Reading an antibody interface on glutamate 5-kinase

The surface this antibody covers on glutamate 5-kinase is made of strands and their neighbouring loops, with a small contribution from a helix. It mixes arginines and acidic residues with polar and hydrophobic side chains.

The target sequence, which may be one domain of the protein: MGYIQDKINAKVPKAFDGKLSDAVRRFTGSREIAGEYDPVTGSSTTTVAYSGRGVFSGYSVQEVDDQHIRRTDVKLSGVLQNELILDADQAPATPKVDDTIDGMLVVNVGQDPAKATWTIQLRRP

The starting binder, an antibody Fv: VH: QVQLVQSGAEVKKPGASVKVSCKAFGYTFTKYQIHWVRQAPGQGLEWVGWIYPNTGLTNYAQKFQGRVTMTRDTSISTAYMELSRLRSDDTAVYYCARFPHGKNALDIWGQGTMVTVSS VL: DIQMTQSPSSVSASVGDRVTIACRASESVGTYLNWYQQRPGKAPQLLIYAASKLQSGVPSRFSGSGSGTDFTLTINSLQPEDFATYYCQQYYYDPSTFGGGTKLEIK

Backbone model:
Amino acid sequence: MGYIQDKINAKVPKAFDGKLSDAVRRFTGSREIAGEYDPVTGSSTTTVAYSGRGVFSGYSVQEVDDQHIRRTDVKLSGVLQNELILDADQAPATPKVDDTIDGMLVVNVGQDPAKATWTIQLRRP
Amino acid sequence: QVQLVQSGAEVKKPGASVKVSCKAFGYTFTKYQIHWVRQAPGQGLEWVGWIYPNTGLTNYAQKFQGRVTMTRDTSISTAYMELSRLRSDDTAVYYCARFPHGKNALDIWGQGTMVTVSS
Amino acid sequence: DIQMTQSPSSVSASVGDRVTIACRASESVGTYLNWYQQRPGKAPQLLIYAASKLQSGVPSRFSGSGSGTDFTLTINSLQPEDFATYYCQQYYYDPSTFGGGTKLEIK
Repeated sequence: MGYIQDKINAKVPKAFDGKLSDAVRRFTGSREIAGEYDPVTGSSTTTVAYSGRGVFSGYSVQEVDDQHIRRTDVKLSGVLQNELILDADQAPATPKVDDTIDGMLVVNVGQDPAKATWTIQLRRP
Repeated sequence: QVQLVQSGAEVKKPGASVKVSCKAFGYTFTKYQIHWVRQAPGQGLEWVGWIYPNTGLTNYAQKFQGRVTMTRDTSISTAYMELSRLRSDDTAVYYCARFPHGKNALDIWGQGTMVTVSS
Repeated sequence: DIQMTQSPSSVSASVGDRVTIACRASESVGTYLNWYQQRPGKAPQLLIYAASKLQSGVPSRFSGSGSGTDFTLTINSLQPEDFATYYCQQYYYDPSTFGGGTKLEIK
């Protein structure tokens, strides 16, 4: 799924005059990273957590292909890269495939050519 | 000690503007959003908006859009809220508060600034 | 805007009582809900974030629960210093909105 599909995905929310502020909401994301055993937690994984805000919407009929992009997938768009922040140290976060955002699996991460926003494809469990 | 210290009380006439300051101590000012919340006498809390000092990005409640401006001076770790075209129902205590992303909550509050709008 | 409705608006209770304060959102806000305590003449202070997580330094007699639209703050074994007004806040949608407050008076 290439650059052209990511550009189309980034343009869909533009149609909502004034509604983007009403549809913008906060979310939290997390990633489990294998690491050294931590005797405090009793685990050999570490959770990386972050939060930001963005617009949650569906995919258009032209975008759905029933393999890569499913009708039930959720598009998270308008996420400013400098607003996506790691919980631990307040530094900018980079979302990755296999992260969990608000209970949904991250299946794709795109960005605009200027690298100002993230567009994230989410899949319900 | 982490704290936010606000400027003193203001008395203004209708139509004027007020600018309230909020100086941060004991933490890295640019890393945390500053939210502004007001409370009219005897009333509840009303969210005004936030500024992210790192970038200067702001977000205002629609009710205040066009009348509120939030700014910051990172060299002195200070946030500002300016409210213009004041009217009597803008009389309130104005609080600044810090918003850490790990909590997504207002964990440290300034002491409040009373703004009184009367003729 | 998301309307946050608190009940009761005021409550009178004795030291040692268990008090429950409710907060209802007009739409689901998941677990993106905070509770604040405001003592008379003071700024609000954070008690609970993310619906149920206790802020550092807050006594364990405070607890929060709920998700979606219905949330509860519970104070077990009420103490004299708990005399205050309590506010819920959703931060799921912009603008963030607060409940109307619940004033807790000690008999």

Every structure here is predicted, and every effect is computed from the modelled interface rather than measured. Binder residues carry H: for the heavy chain or L: for the light chain, and target residues have no prefix. Numbering is sequential along each chain. Each round mutates the parent sequence, meaning the best design so far.

1. Q: L:Tyr92, in CDR-L3, lies against Arg25 and hydrogen-bonds to it, while its backbone pairs with that of Arg26. What does L:Tyr92Trp do to the interaction?
A: It is predicted to loosen it, and the parent sequence stays. The variant cannot be placed reliably on the target. Tryptophan is bulkier and lacks the hydroxyl, so it may fit poorly beside Arg25.

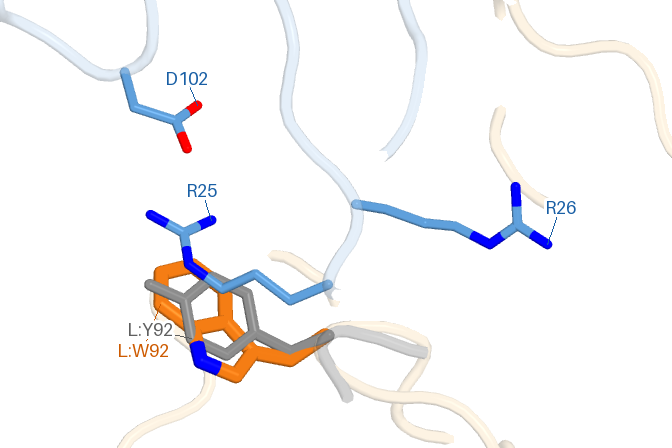
L:Tyr92Trp near Arg25, Arg26 and Asp102, with the old side chain in gray, the new one in orange and target residues in blue. Dashes in these pictures mark polar contacts in a single prediction; a bond that most other predictions lack is treated as absent in the text.

2. Q: H:His101, in CDR-H3, rests against Ser51 and Ile85, and its backbone hydrogen-bonds to Ser51 and Gln90. What is the call on H:His101Phe: keep, cut or indifferent?
A: Indifferent; predicted binding is flat, so the parent sequence stands. Phenylalanine retains the Ile85 contact and the backbone bond to Gln90, although Ser51 is released and H:Leu57 leaves Glu83. Another flat ring seems able to do much of the histidine's job.

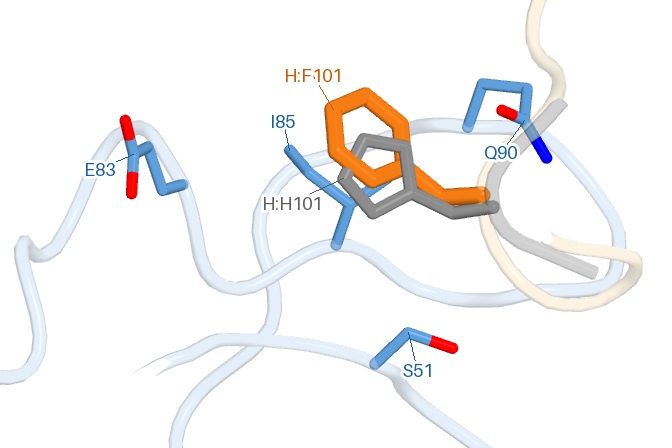
H:His101Phe with Ser51, Glu83, Ile85 and Gln90, the old binder laid onto the new pose.

3. Q: H:Pro100 only grazes Gln90, while its neighbour H:His101 meets Ser51, Ile85 and Gln90. Suppose you are deciding whether to order H:Pro100His + H:His101Phe: should it bind better or worse than the parent sequence?
A: Far worse; predicted binding drops steeply, and no dependable pose emerges. Since H:His101Phe alone is neutral, suspicion falls on H:Pro100His or on the combination. Proline restricts the backbone and may hold CDR-H3 in shape.

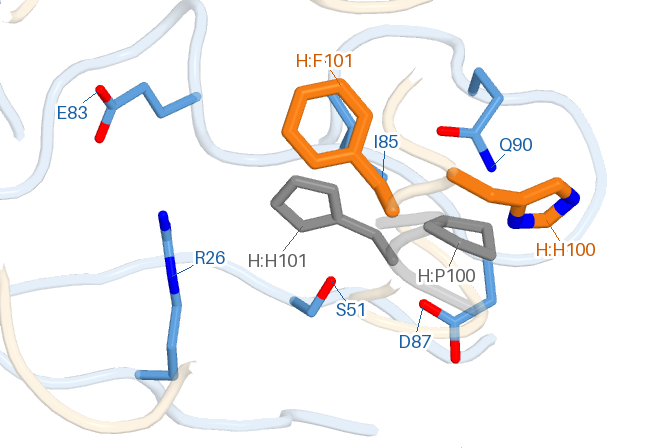
H:Pro100His + H:His101Phe among Arg26, Ser51, Glu83, Ile85, Asp87 and Gln90.

4. Q: In CDR-H1, H:Lys31 hydrogen-bonds to the backbone of Asp89, and both it and H:Tyr32 lean on Gln90. True or false: H:Lys31His + H:Tyr32Gln is expected to cost some binding.
A: True, and the predicted loss is large. The variant's placement is too uncertain to read contacts from. Histidine may lack lysine's reach, and glutamine offers Gln90 no aromatic face, but the two effects cannot be separated.

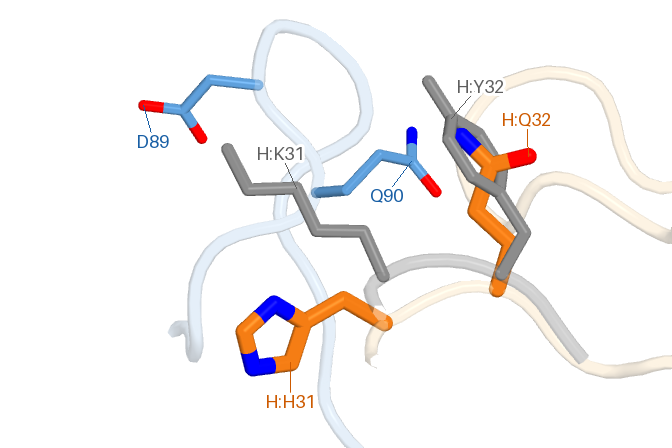
H:Lys31His + H:Tyr32Gln beside Asp89 and Gln90, the variant laid onto the earlier design's pose.

5. Q: H:Pro100 makes only glancing contact with Gln90. Would H:Pro100Leu, on its own, be a gain or a loss?
A: A predicted loss, with no trustworthy pose to inspect. Both replacements tried here appear in poorer designs, which fits the idea that proline matters through loop shape. A residue can support an interface while hardly touching the target.

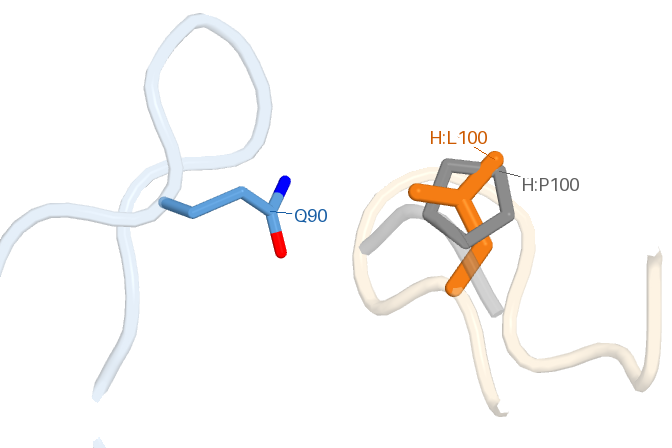
H:Pro100Leu next to Gln90.

6. Q: L:Asp94, in CDR-L3, forms a salt bridge with Arg53. Is the L:Asp94Gln variant expected to keep, gain or lose binding?
A: It is expected to lose a great deal. The model finds no convincing arrangement for the complex. Glutamine can still hydrogen-bond but is longer and uncharged, so the likely cost is the missing negative charge beside the target's arginines.

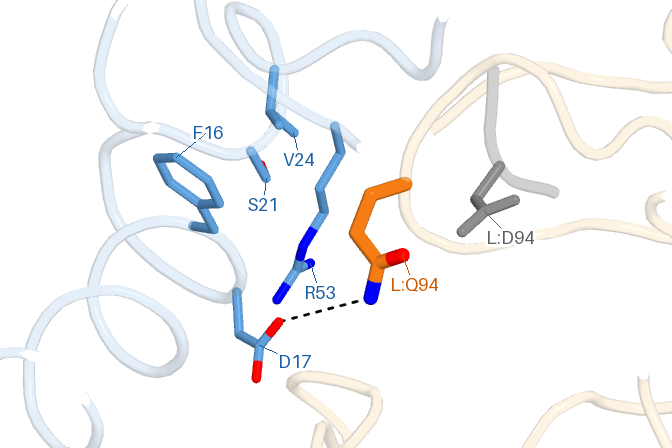
L:Asp94Gln with Phe16, Asp17, Ser21, Val24 and Arg53.

7. Q: L:Tyr92 and L:Tyr93 both lie against Arg25, and the former also hydrogen-bonds to Arg25 and the Arg26 backbone. What does L:Tyr92Gln + L:Tyr93Val do to the interaction?
A: It tightens the predicted interaction, and both mutations enter the parent sequence. Each new residue still touches Arg25. L:Gln92 keeps the backbone pairing and trades the hydrogen bond to Arg25 for one to the Arg26 backbone. Arg26 also gains a hydrogen bond with the L:Tyr91 backbone and a salt bridge with L:Asp94. Smaller side chains may let CDR-L3 settle better against the strand, which would fit the tryptophan result, though neither mutation can take the credit alone.

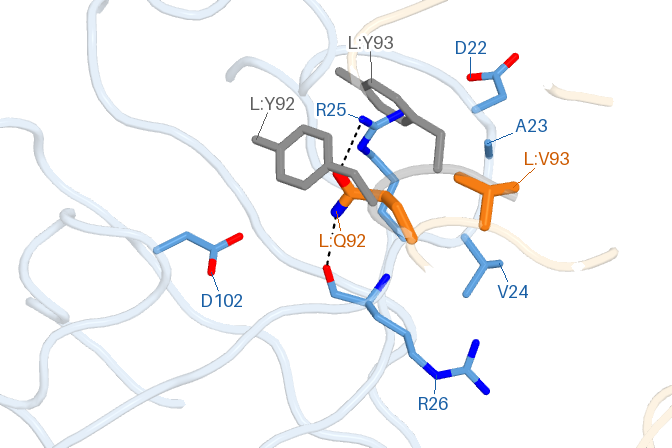
L:Tyr92Gln + L:Tyr93Val with Asp22, Ala23, Val24, Arg25, Arg26 and Asp102.

8. Q: L:Tyr91 now hydrogen-bonds to Arg26 through its backbone. What is the call on L:Tyr91Thr: keep, cut or indifferent?
A: Indifferent; computed binding is about level, and the parent sequence keeps its tyrosine. Threonine makes the same backbone bond, while H:Leu57 slips off Glu83. A contact made by the main chain can plausibly survive a change of side chain.

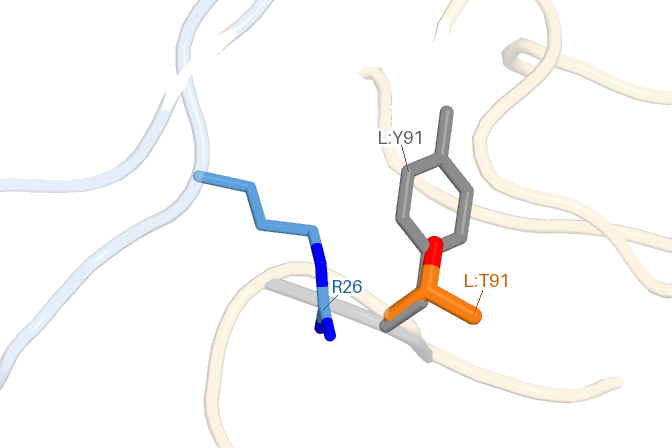
L:Tyr91Thr beside Arg26, the old binder laid onto the new pose.

9. Q: H:His101 sits against Ser51 and Ile85 with a backbone bond to Gln90, and L:Val93 touches Arg25. If you order H:His101Gln + L:Val93Gly, should you expect better or worse binding than the parent sequence gives?
A: Far worse; predicted binding falls sharply, and the pose becomes unreliable. Glutamine removes the ring that histidine and phenylalanine both offer Ile85. Glycine removes the side chain beside Arg25 and makes the backbone more flexible. Either or both could be responsible.

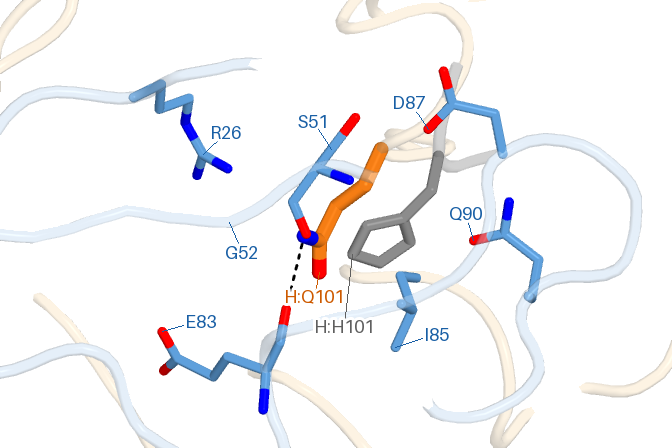
H:His101Gln among Arg26, Ser51, Gly52, Glu83, Ile85, Asp87 and Gln90.

10. Q: The backbone of H:Gly102, in CDR-H3, hydrogen-bonds to Asp87, and L:Ser28, in CDR-L1, just brushes Arg25. True or false: H:Gly102Arg + L:Ser28Asp is expected to cost some binding.
A: True; much of the predicted binding is lost, and no credible pose remains. On paper, each new charge complements its neighbour on the target. Perhaps arginine cannot fit where glycine does, or aspartate is repelled by Asp17, but the pair leaves the cause open.

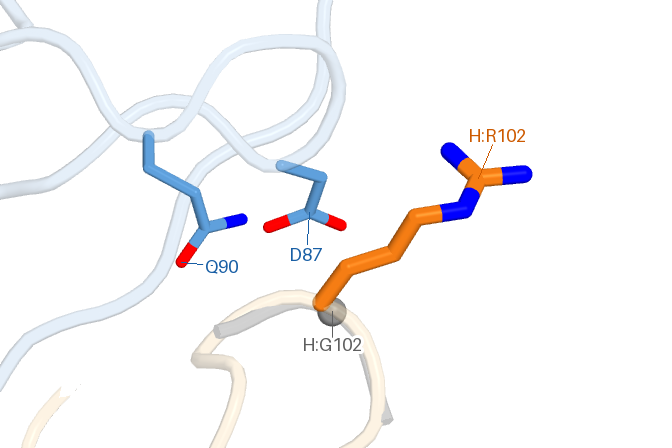
H:Gly102Arg near Asp87 and Gln90, the variant laid onto the earlier design's pose.

11. Q: H:Gln33, in CDR-H1, scarcely reaches Arg26, and L:Gly30, in CDR-L1, has no consistent contact with the target. Would H:Gln33Glu + L:Gly30Leu be a gain or a loss?
A: A predicted gain, and both mutations are carried forward. H:Glu33 forms a salt bridge with Arg26, adding charge with little change of shape, and L:Leu30 reaches across to rest against Asp102. These contacts apparently outweigh what is lost: H:His101 no longer lies against Ser51, and the hydrogen bonds that L:Tyr91 and L:Gln92 acquire in round 7 disappear. Each mutation's share is unknown.

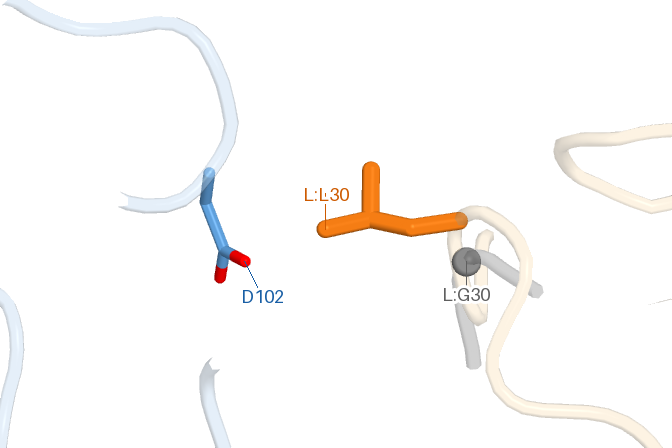
L:Gly30Leu beside Asp102.

12. Q: H:His35, in CDR-H1, is in only marginal contact with Arg26. Is the H:His35Glu variant expected to keep, gain or lose binding?
A: It is expected to lose binding, so the histidine stays. Yet H:Glu35 forms a salt bridge with Arg26, and both H:Glu33 and L:Asp94 gain bridges to Arg53. These contacts do not explain the result. One possibility is that burying another acid so near H:Glu33 costs more than the bridges repay.

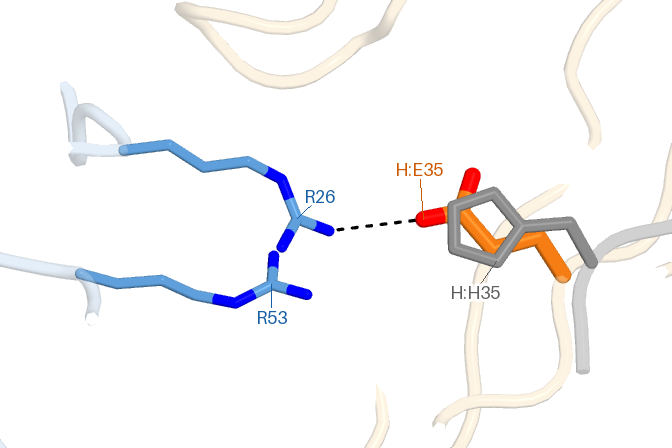
H:His35Glu with Arg26 and Arg53.

13. Q: H:Tyr32 leans on Gln90, and H:Glu33 has its salt bridge with Arg26. What does H:Tyr32His + H:Glu33Arg do to the interaction?
A: It loosens the modelled interaction and is not kept. The binder shifts, H:His32 finds no lasting contact, and H:Arg33 ends up near Arg53, positive against positive. H:Lys31 loses its bond to Asp89, although L:Tyr91 and L:Asp94 pick up bonds to Arg26. Charge reversal is a plausible cause, but losing the tyrosine may contribute too.

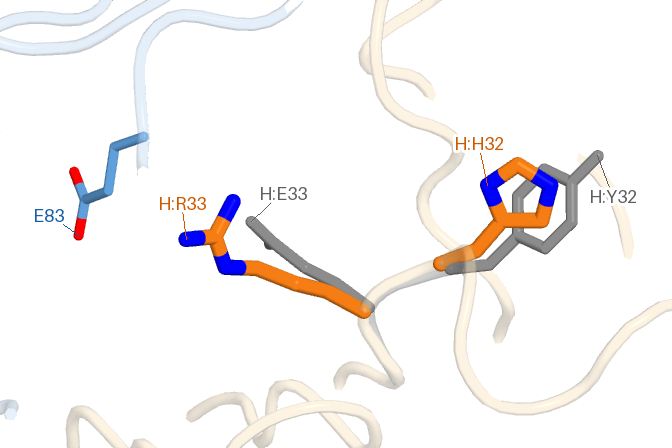
H:Tyr32His + H:Glu33Arg with Glu83, the old binder laid onto the new pose.

14. Q: In the present parent sequence, L:Tyr91 only skims Arg26. What is the call on L:Tyr91Thr in this setting: keep, cut or indifferent?
A: Keep; predicted binding improves, and threonine joins the parent sequence. It too hardly touches Arg26, while H:His101 settles back against Ser51 and gives up its backbone bond to Gln90. These changes offer no clear explanation. The same mutation is neutral in round 8, so its value seems to depend on the background, which now includes H:Glu33 and L:Leu30.

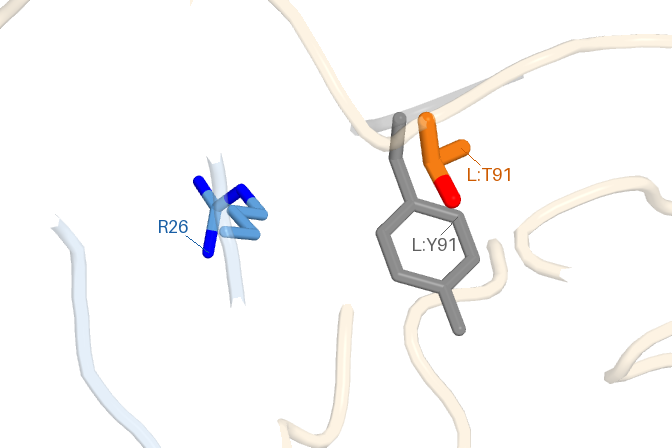
L:Tyr91Thr next to Arg26.

15. Q: L:Tyr32, in CDR-L1, nestles against Phe27, Thr28 and Asp102, hydrogen-bonding to Asp102 and to both the side chain and backbone of Thr28. Before ordering L:Tyr32Leu, would you expect it to bind better or worse than the parent sequence?
A: Worse; predicted binding drops, and the tyrosine stays. Leucine touches Arg26 instead, and its side chain cannot hydrogen-bond. Arg25 loses its salt bridge with L:Glu27 and its hydrogen bond with L:Gln92, and H:His101 no longer rests against Ser51. The tyrosine's ring and hydroxyl probably help seat the light chain.

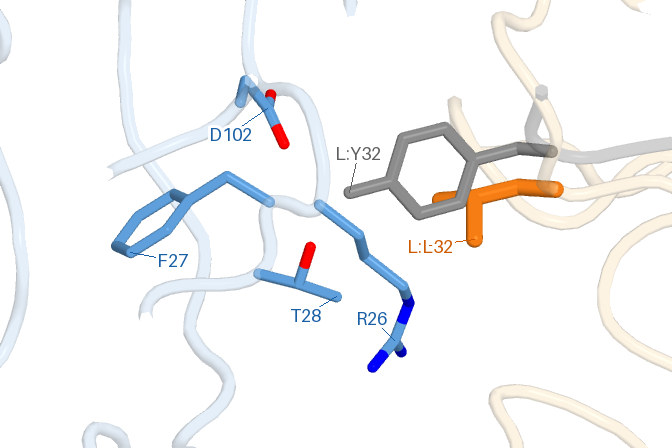
L:Tyr32Leu with Arg26, Phe27, Thr28 and Asp102.

The best design overall comes from round 14 and is predicted to bind far better than the start. It carries H:Gln33Glu + L:Gly30Leu + L:Tyr91Thr + L:Tyr92Gln + L:Tyr93Val, and its interface is modelled with confidence.

Its sequence: VH: QVQLVQSGAEVKKPGASVKVSCKAFGYTFTKYEIHWVRQAPGQGLEWVGWIYPNTGLTNYAQKFQGRVTMTRDTSISTAYMELSRLRSDDTAVYYCARFPHGKNALDIWGQGTMVTVSS VL: DIQMTQSPSSVSASVGDRVTIACRASESVLTYLNWYQQRPGKAPQLLIYAASKLQSGVPSRFSGSGSGTDFTLTINSLQPEDFATYYCQQTQVDPSTFGGGTKLEIK

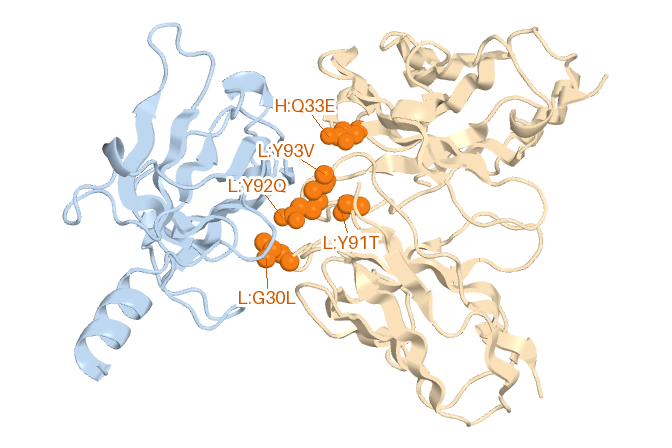
The whole final complex, with the target in pale blue, the binder in pale orange and side chains that differ from the start as orange spheres.

What does this target want from a binder? The predictions favor a close fit along the strand from Arg25 to Thr28. Tyrosine at L:32 supplies a ring and a hydroxyl for Phe27, Thr28 and Asp102, and L:Leu30 adds nonpolar bulk against Asp102. At Arg25, L:Gln92 and L:Val93 together do better than tyrosines, with L:Glu27 providing an opposite charge. The smaller threonine is favored at L:91 once H:Glu33 and L:Leu30 are present.

The predictions also favor selectively placed acids: glutamate at H:33 facing Arg26, and aspartate at L:94, although its salt bridges come and go and are absent from the final model. Around Ser51, Ile85 and Gln90, they favor keeping H:Pro100, a ring at H:101, and probably H:Gly102, H:Lys31 and H:Tyr32, which are changed only in paired mutations. They argue against tryptophan at L:92, leucine at L:32, an extra acid at H:35 and, less directly, a positive charge at H:33. Charge pairing appears to help most when loop shape and fit are preserved.